The starting design was a nanobody of 125 residues, set against a Bacillota protein containing a cation efflux protein cytoplasmic domain.

Target sequence: MDPIITDDEEVNRLKKMTEEIVTNIDQRFTIHDFRIVKGETHTNLIFDVVVPAELDVPATKLIHRIEKAIKAEDPNYYPVITVDKNYVSTCINETI

Starting nanobody: EVQLVESGGGLVEAGGSLRLSCVASGLIDLILYEAWFRQVPGQEREFVSHINQITKNTYYADSVKGRFTISRDNAKNAMYLQMNELKPDDTAVYYCAALDLLSIRRRGGLAFDFWGQGTQVTVSS

This is the structural model for those sequences.
Amino acid sequence: MDPIITDDEEVNRLKKMTEEIVTNIDQRFTIHDFRIVKGETHTNLIFDVVVPAELDVPATKLIHRIEKAIKAEDPNYYPVITVDKNYVSTCINETI
Amino acid sequence: EVQLVESGGGLVEAGGSLRLSCVASGLIDLILYEAWFRQVPGQEREFVSHINQITKNTYYADSVKGRFTISRDNAKNAMYLQMNELKPDDTAVYYCAALDLLSIRRRGGLAFDFWGQGTQVTVSS
Repeated sequence: MDPIITDDEEVNRLKKMTEEIVTNIDQRFTIHDFRIVKGETHTNLIFDVVVPAELDVPATKLIHRIEKAIKAEDPNYYPVITVDKNYVSTCINETI
Repeated sequence: EVQLVESGGGLVEAGGSLRLSCVASGLIDLILYEAWFRQVPGQEREFVSHINQITKNTYYADSVKGRFTISRDNAKNAMYLQMNELKPDDTAVYYCAALDLLSIRRRGGLAFDFWGQGTQVTVSS
């Protein structure tokens, strides 16, 4: 196994951890564009959370809950979160 | 650490209404679900209703659907249970409960970790 595979394993582990945190809030929530930036003592977890457009979810409250949950796993994790709305289901009914 | 304090219980005639309150304090930043349970002495604690703080989704036991409404006031950090059309069978100690996001991840499911002291509701016939 080379070092690139080992880094991919860590990214996949952290992505899975983050997906579990997010889906525990609501099973319809997903993440995408997940990546990490590792420093000497800190690891940034950078990702978007996609929520259904029909839910009136306050983005700031959602971000705060996810940040606190990630920090509780390891205080060296520094999440950088963007909340996006999924409008696709609202717009694709023309095909039936 | 989360502390929960219930209030609003009392004696009411059948067909009447009561509103229960639950105020949460402490390390509340990760609370995801808040719920009401009730218990008659000598019986198992019964689920009544819960609310998801993020999505505002609500769920009710069949025995209370259409009569009870759970709600939340974020400014006061308070949860409410509006109980209408009360029946003698609703007589119980009512508990508020809370479950944080970490406990869901650690254990799976909705096994609530934080509980209030309970408030008595008595419905006379």

Residues are numbered sequentially along each chain, not by an antibody scheme. All structures and binding outcomes here were computed, and none was measured.

The nanobody sat across two helical stretches of the target, around Ile25 and Arg65. Its CDR1 lay along the target's His64 to Ala69, CDR2 reached Ile25, Asp26 and Lys61 to Arg65, and CDR3 covered Asn24, Ala69 and Ala72, with salt bridges to Glu20 and Glu73. This design served as the first lead.

## Variant 1: D29V/I54V

With D29V/I54V in place, the binder was predicted to underperform the current lead. Its Asp29 had rested against the target's His64 and Lys68, and its Ile54 against Ile25, Lys61, Leu62 and Arg65. Valine removed a charge from the first site and a carbon from the second. No reliable pose emerged, and either swap could have been responsible.

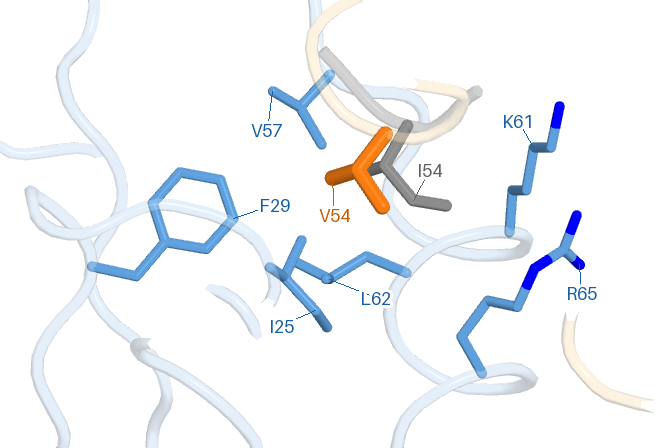
I54V overlaid on the earlier pose near the target's Ile25, Lys61, Leu62 and Arg65, with the old side chain gray, the new one orange and target residues blue. Each close-up shows one of several predicted models, with close polar atoms joined by dashes; a bond that most other predictions lack is treated as absent in the text.

## Variant 2: L32W

The next swap was L32W, and predicted binding declined. Leu32 in CDR1 had made a hydrophobic contact with the target's Ile25. The variant could not be placed with confidence, perhaps because the indole was too bulky for that space.

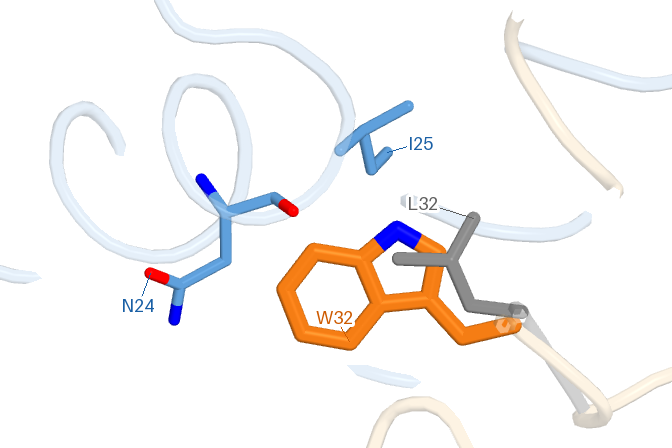
L32W overlaid on the earlier pose, beside the target's Asn24 and Ile25.

## Variant 3: L101V/R105K

The L101V/R105K variant was dropped, with weaker computed binding. In CDR3, Leu101 had covered the target's Asn24, Ile25 and Ala69, while Arg105 formed salt bridges with Glu20 and Glu73. Both replacements kept the chemistry but shortened the reach. The pose became uncertain, and the two effects could not be separated.

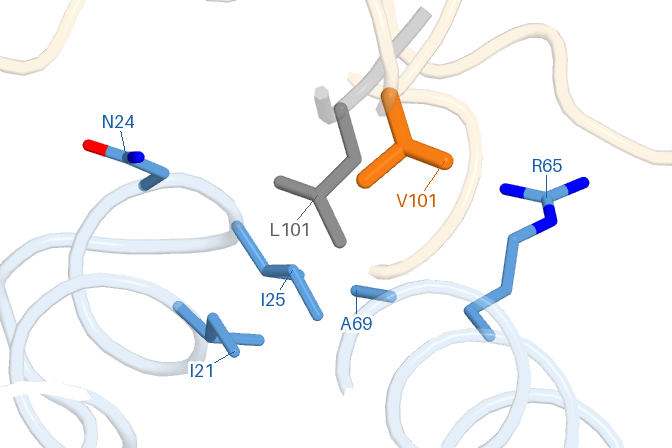
L101V among the target's Ile21, Asn24, Ile25, Arg65 and Ala69.

## Variant 4: L102E

The L102E swap reduced predicted affinity. The binder's Leu102 had lain over the target's Ala69 and Ala72, whose methyl groups offer a carboxylate nothing in return for shedding water. That mismatch plausibly explained why no convincing pose was found.

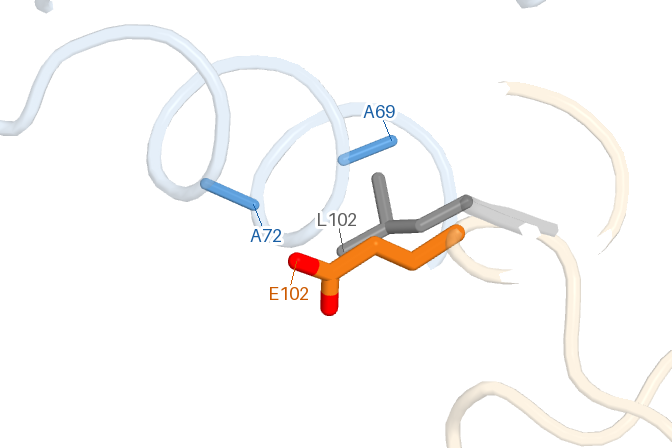
L102E beside the target's Ala69 and Ala72.

## Variant 5: D29N

D29N left the binder's modelled hold looser than the current lead's, and its placement unclear. Asparagine is nearly the shape of aspartate but neutral, so the result suggested that the binder's negative charge mattered beside the target's His64 and Lys68.

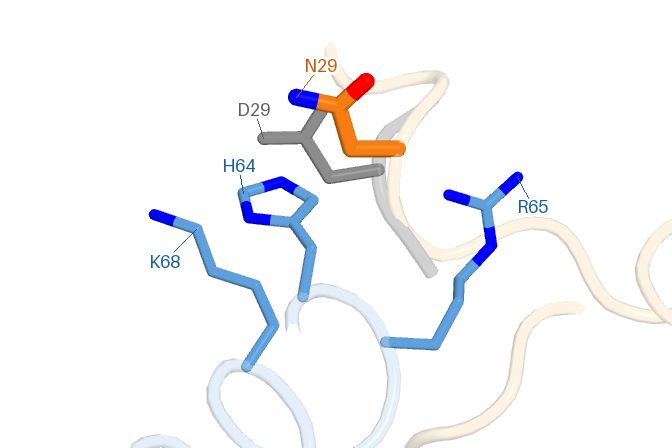
D29N overlaid on the earlier pose, near the target's His64, Arg65 and Lys68.

## Variant 6: T55R

Modelling indicated that T55R weakened the interface. Thr55 in CDR2 had touched the target's Asp26, so arginine might have found a salt bridge, but no dependable pose resulted. The long side chain may have been crowded, or repelled by the target's nearby Arg28.

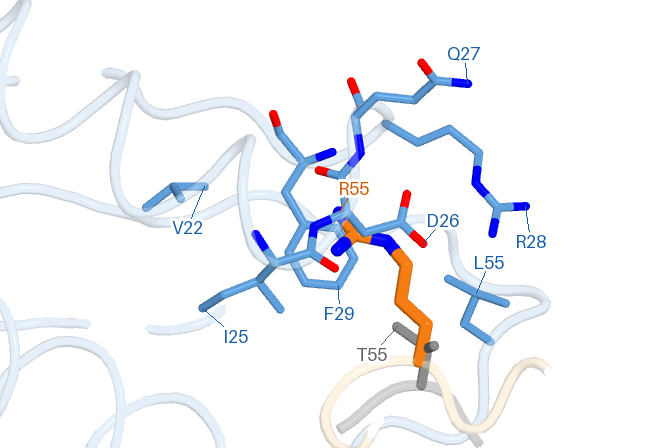
T55R overlaid on the earlier pose, near the target's Asp26, Arg28, Phe29 and Leu55.

## Variant 7: L30S/N52G

Carrying L30S/N52G, the binder appeared in the prediction to bind less well than the current lead. Its Leu30 had leaned on the target's Lys68 and Ala69, and its Asn52 had hydrogen-bonded to the backbone of Ile25. The pair removed both a hydrophobic side chain and a polar anchor, so the unsettled pose could not be pinned on either.

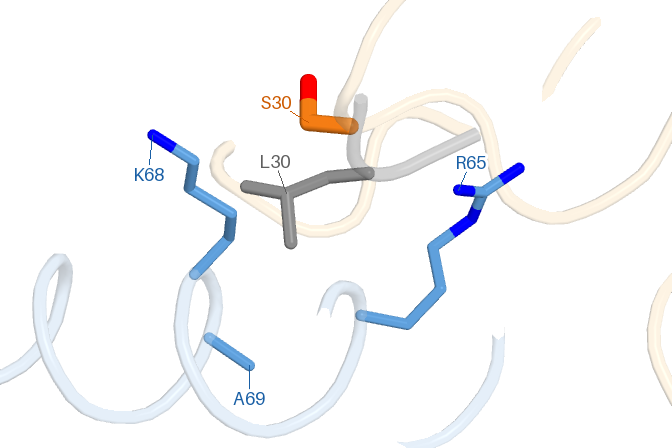
L30S overlaid on the earlier pose, near the target's Arg65, Lys68 and Ala69.

## Variant 8: I104L

The swap I104L was made in CDR3, and predicted binding improved, making this the current lead. Leucine met the target's Asn24 just as isoleucine had. Elsewhere, the binder's Thr55 reached the target's Leu55 and its Arg105 reached Ile21, while its Gln53 lost a backbone hydrogen bond to Lys61. The different branching may have let the binder settle differently, though the local contact did not explain the gain.

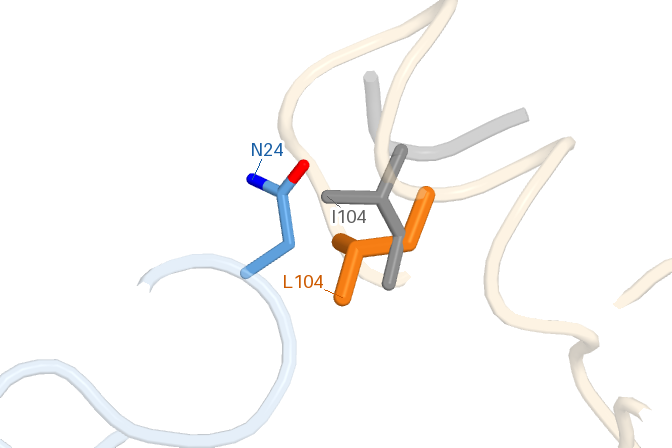
I104L next to the target's Asn24.

## Variant 9: R105I

The R105I variant was kept as the current lead, with stronger computed binding. The binder gave up its salt bridges to the target's Glu20 and Glu73, and isoleucine instead nestled against Glu20, Ile21 and Asn24. The binder's Thr55 also slipped off the target's Leu55. Exposed salt bridges often contribute little, and compact hydrophobic cover for Ile21 was probably worth more.

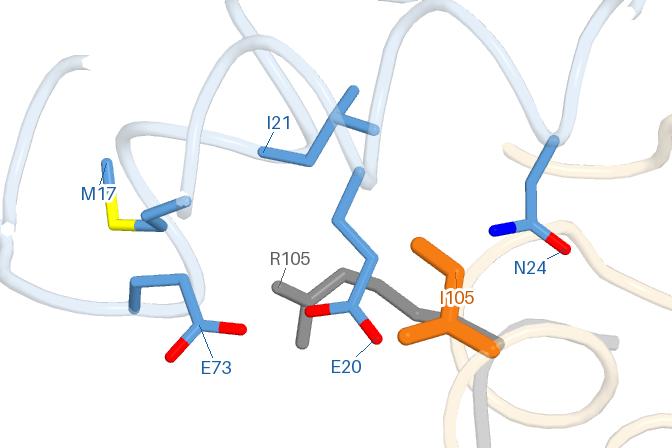
R105I among the target's Met17, Glu20, Ile21, Asn24 and Glu73.

## Variant 10: I31L

I31L was roughly neutral for predicted affinity and was not retained. This CDR1 residue hydrogen-bonded to the target's Arg65 through its backbone, which leucine did equally well.

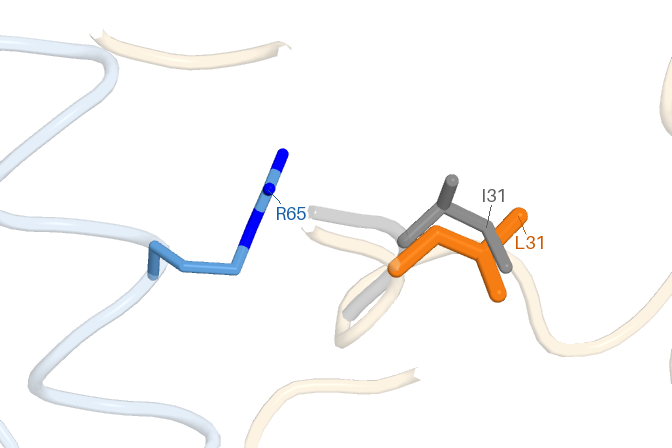
I31L near the target's Arg65.

## Variant 11: L30M

L30M tightened the modelled hold and became the current lead. Where the binder's leucine had touched the target's Lys68 and Ala69, methionine lay against Arg65 and Lys68. Its flexible, unbranched chain probably suited the aliphatic stems of those residues. The binder also gained contacts from Ile54 to the target's Phe29, Thr55 to Leu55, and Leu101 to Arg65.

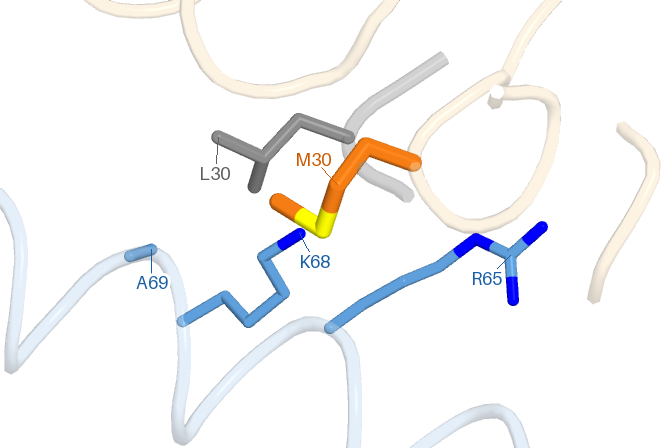
L30M beside the target's Arg65, Lys68 and Ala69.

## Variant 12: L101F

By computation, L101F left the interface about as strong as before, and the current lead stood. The ring kept leucine's contacts with the target's Asn24, Ile25 and Arg65 and added Ile21 and Ala69. However, the binder's Asp29 lost a salt bridge it had by then formed with Lys68, and its Leu102 came off Ala72. Gains and losses seemed to cancel.

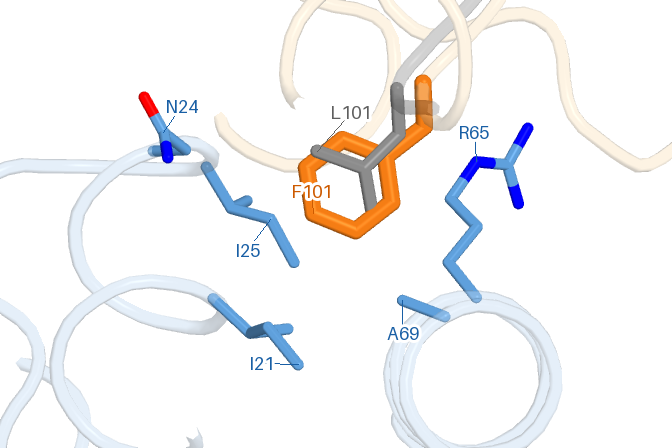
L101F among the target's Ile21, Asn24, Ile25, Arg65 and Ala69.

## Variant 13: D29N

With D29N placed in the current lead, the binder was predicted to bind far worse, and no trustworthy pose remained. In this background its Asp29 had hydrogen-bonded to the target's His64 and paired with Lys68. An amide can make hydrogen bonds but no salt bridge, which again pointed to the charge.

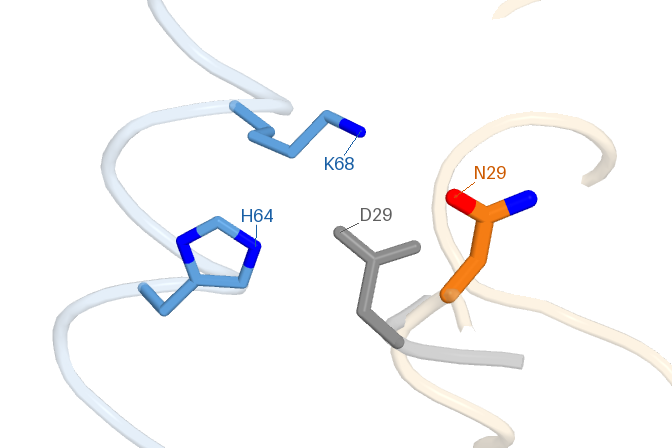
D29N overlaid on the earlier pose, beside the target's His64 and Lys68.

## Variant 14: I31L/N57S

The swaps I31L/N57S were made together, and predicted binding improved, so both entered the current lead. The binder's Leu31 preserved the backbone bond to the target's Arg65. In CDR2, Asn57 had hydrogen-bonded to the target's Asp26 and Arg28, whereas serine held only Arg28. The earlier neutrality of I31L hinted at serine's role, but N57S was never tested alone, and the contacts did not account for the gain.

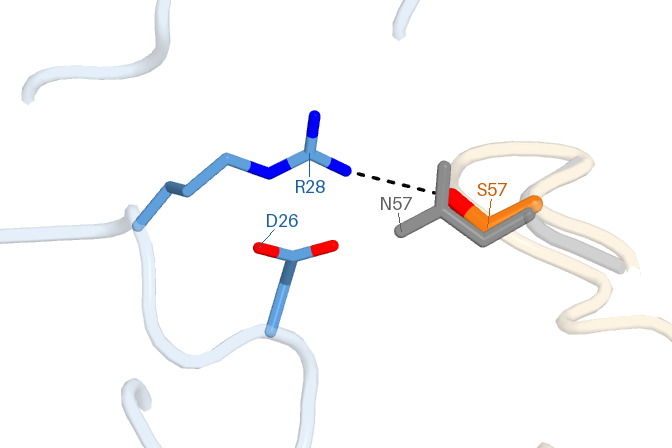
N57S near the target's Asp26 and Arg28.

## Variant 15: L110M

The L110M variant brought no clear gain or loss in computed binding and was set aside. Neither side chain at this CDR3 position made lasting contact with the target.

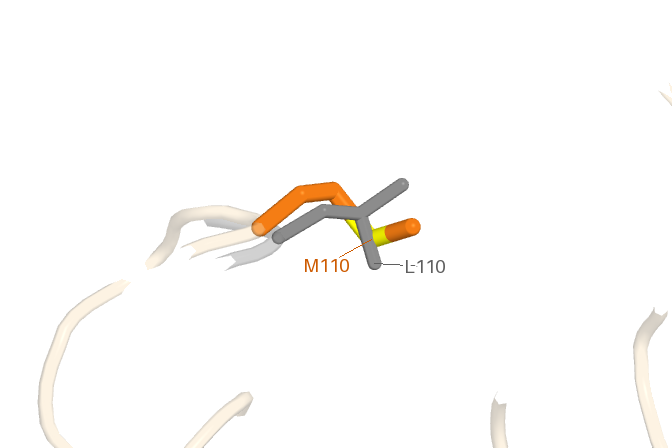
L110M, with no target residue close enough to be drawn.

## Variant 16: S57G/L101A

S57G/L101A sharply reduced predicted affinity and left the pose unresolved. Glycine removed the hydroxyl available to the target's Arg28, and alanine removed most of the side chain covering Asn24, Ile25 and Arg65. Either loss, or both, could have undone the fit.

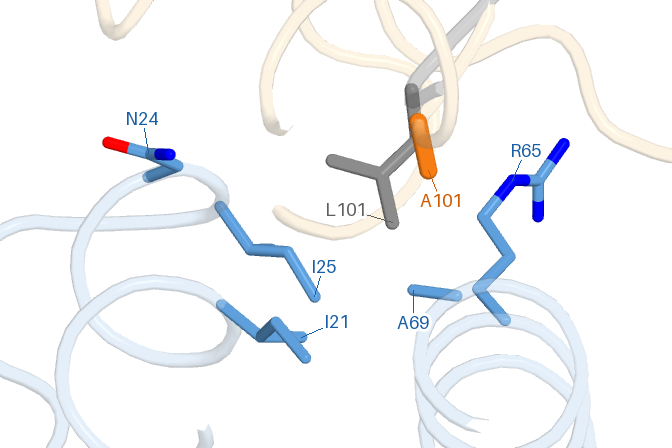
L101A among the target's Ile21, Asn24, Ile25, Arg65 and Ala69.

## Variant 17: S103T/D113Q

S103T/D113Q left the modelled hold much as it was, and neither swap was carried forward. Both CDR3 positions lacked persistent target contacts before and after, which probably explained why even removing a charge mattered little.

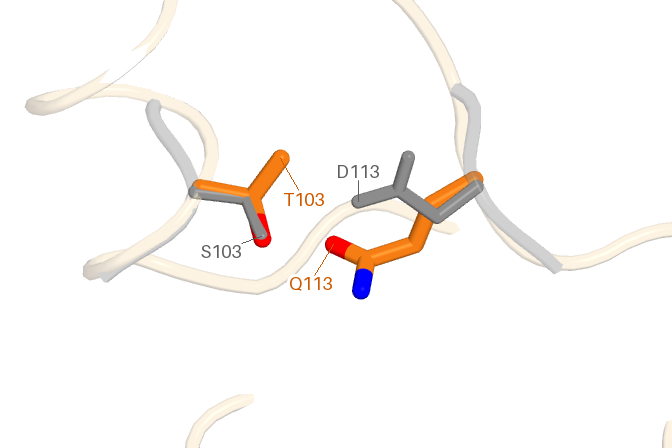
S103T/D113Q, with no target residue close enough to be drawn.

## Variant 18: I54V/R107T

Modelling showed I54V/R107T greatly weakening the interface, with no well-defined pose. The binder's Ile54 had sat among the target's Ile25, Phe29, Lys61, Leu62 and Arg65, while Arg107 in CDR3 had no regular partner on the target. An underfilled pocket was the likelier cause, but I54V was never isolated, and Arg107 might have supported its loop.

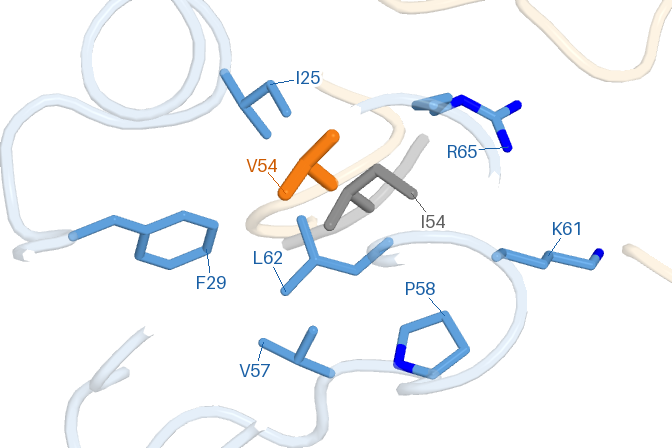
I54V overlaid on the earlier pose, among the target's Ile25, Phe29, Lys61, Leu62 and Arg65.

## Variant 19: L31Y

With L31Y in place, the binder was predicted to fall far short of the current lead. The backbone bond to the target's Arg65 survived, but the binder's neighboring Met30 lost contact with that arginine. The ring may have distorted CDR1 where isoleucine and leucine had fitted, although the contact change only partly explained so large a drop.

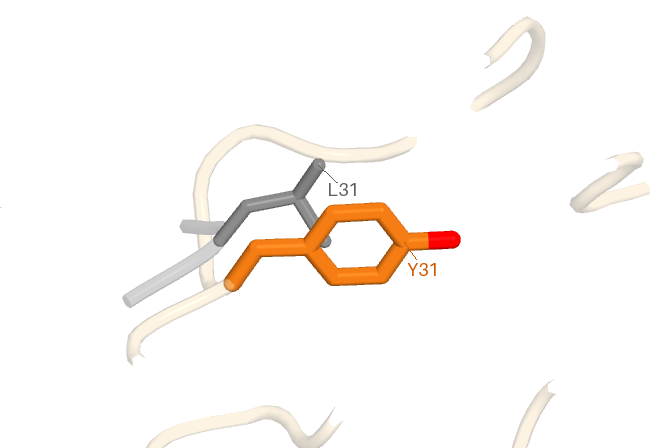
L31Y, with no target residue close enough to be drawn.

## What the target wants

The best design was variant 14, carrying L30M/I31L/N57S/I104L/R105I. It was predicted to bind far better than the start, with a confidently modelled interface.

Final nanobody: EVQLVESGGGLVEAGGSLRLSCVASGLIDMLLYEAWFRQVPGQEREFVSHINQITKSTYYADSVKGRFTISRDNAKNAMYLQMNELKPDDTAVYYCAALDLLSLIRRGGLAFDFWGQGTQVTVSS

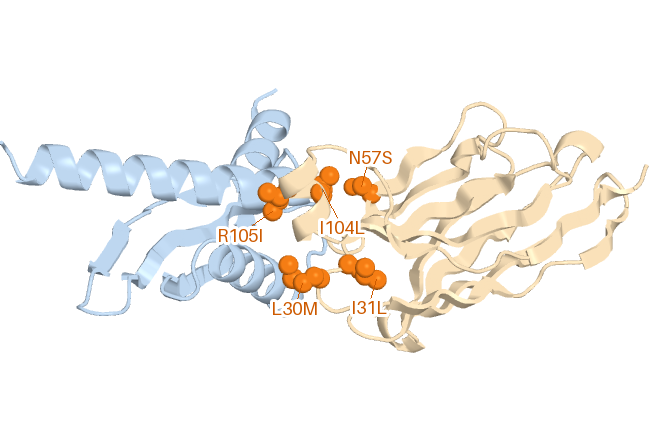
The final complex, with the target pale blue, the binder pale orange and side chains that differ from the start as orange spheres.

The predictions favored aliphatic side chains over the target's helices. The binder's Leu32, Ile54 and Leu101 surrounded the target's Ile25, Leu102 covered Ala69 and Ala72, and Leu104 and Ile105 met Asn24. Isoleucine at 105, which also covered Ile21, was preferred to a salt-bridging arginine, and methionine at 30 suited the stems of Arg65 and Lys68.

Among polar residues, the clearest preference was for the binder's Asp29, facing the target's His64 and Lys68. The final model also held hydrogen bonds from the binder's Asn52 to the target's Ile25 backbone, from Gln53 and the Leu31 backbone to Arg65, and from Ser57 to Arg28.

The predictions argued against neutralizing binder position 29, placing large aromatics at 31 or 32, and introducing arginine at 55 or glutamate at 102. Shrinking 54 or 101 also looked risky, though that evidence came only from paired swaps. Enlarging 101 to phenylalanine offered no clear gain, nor did the swaps tried away from the interface at 103, 110 and 113.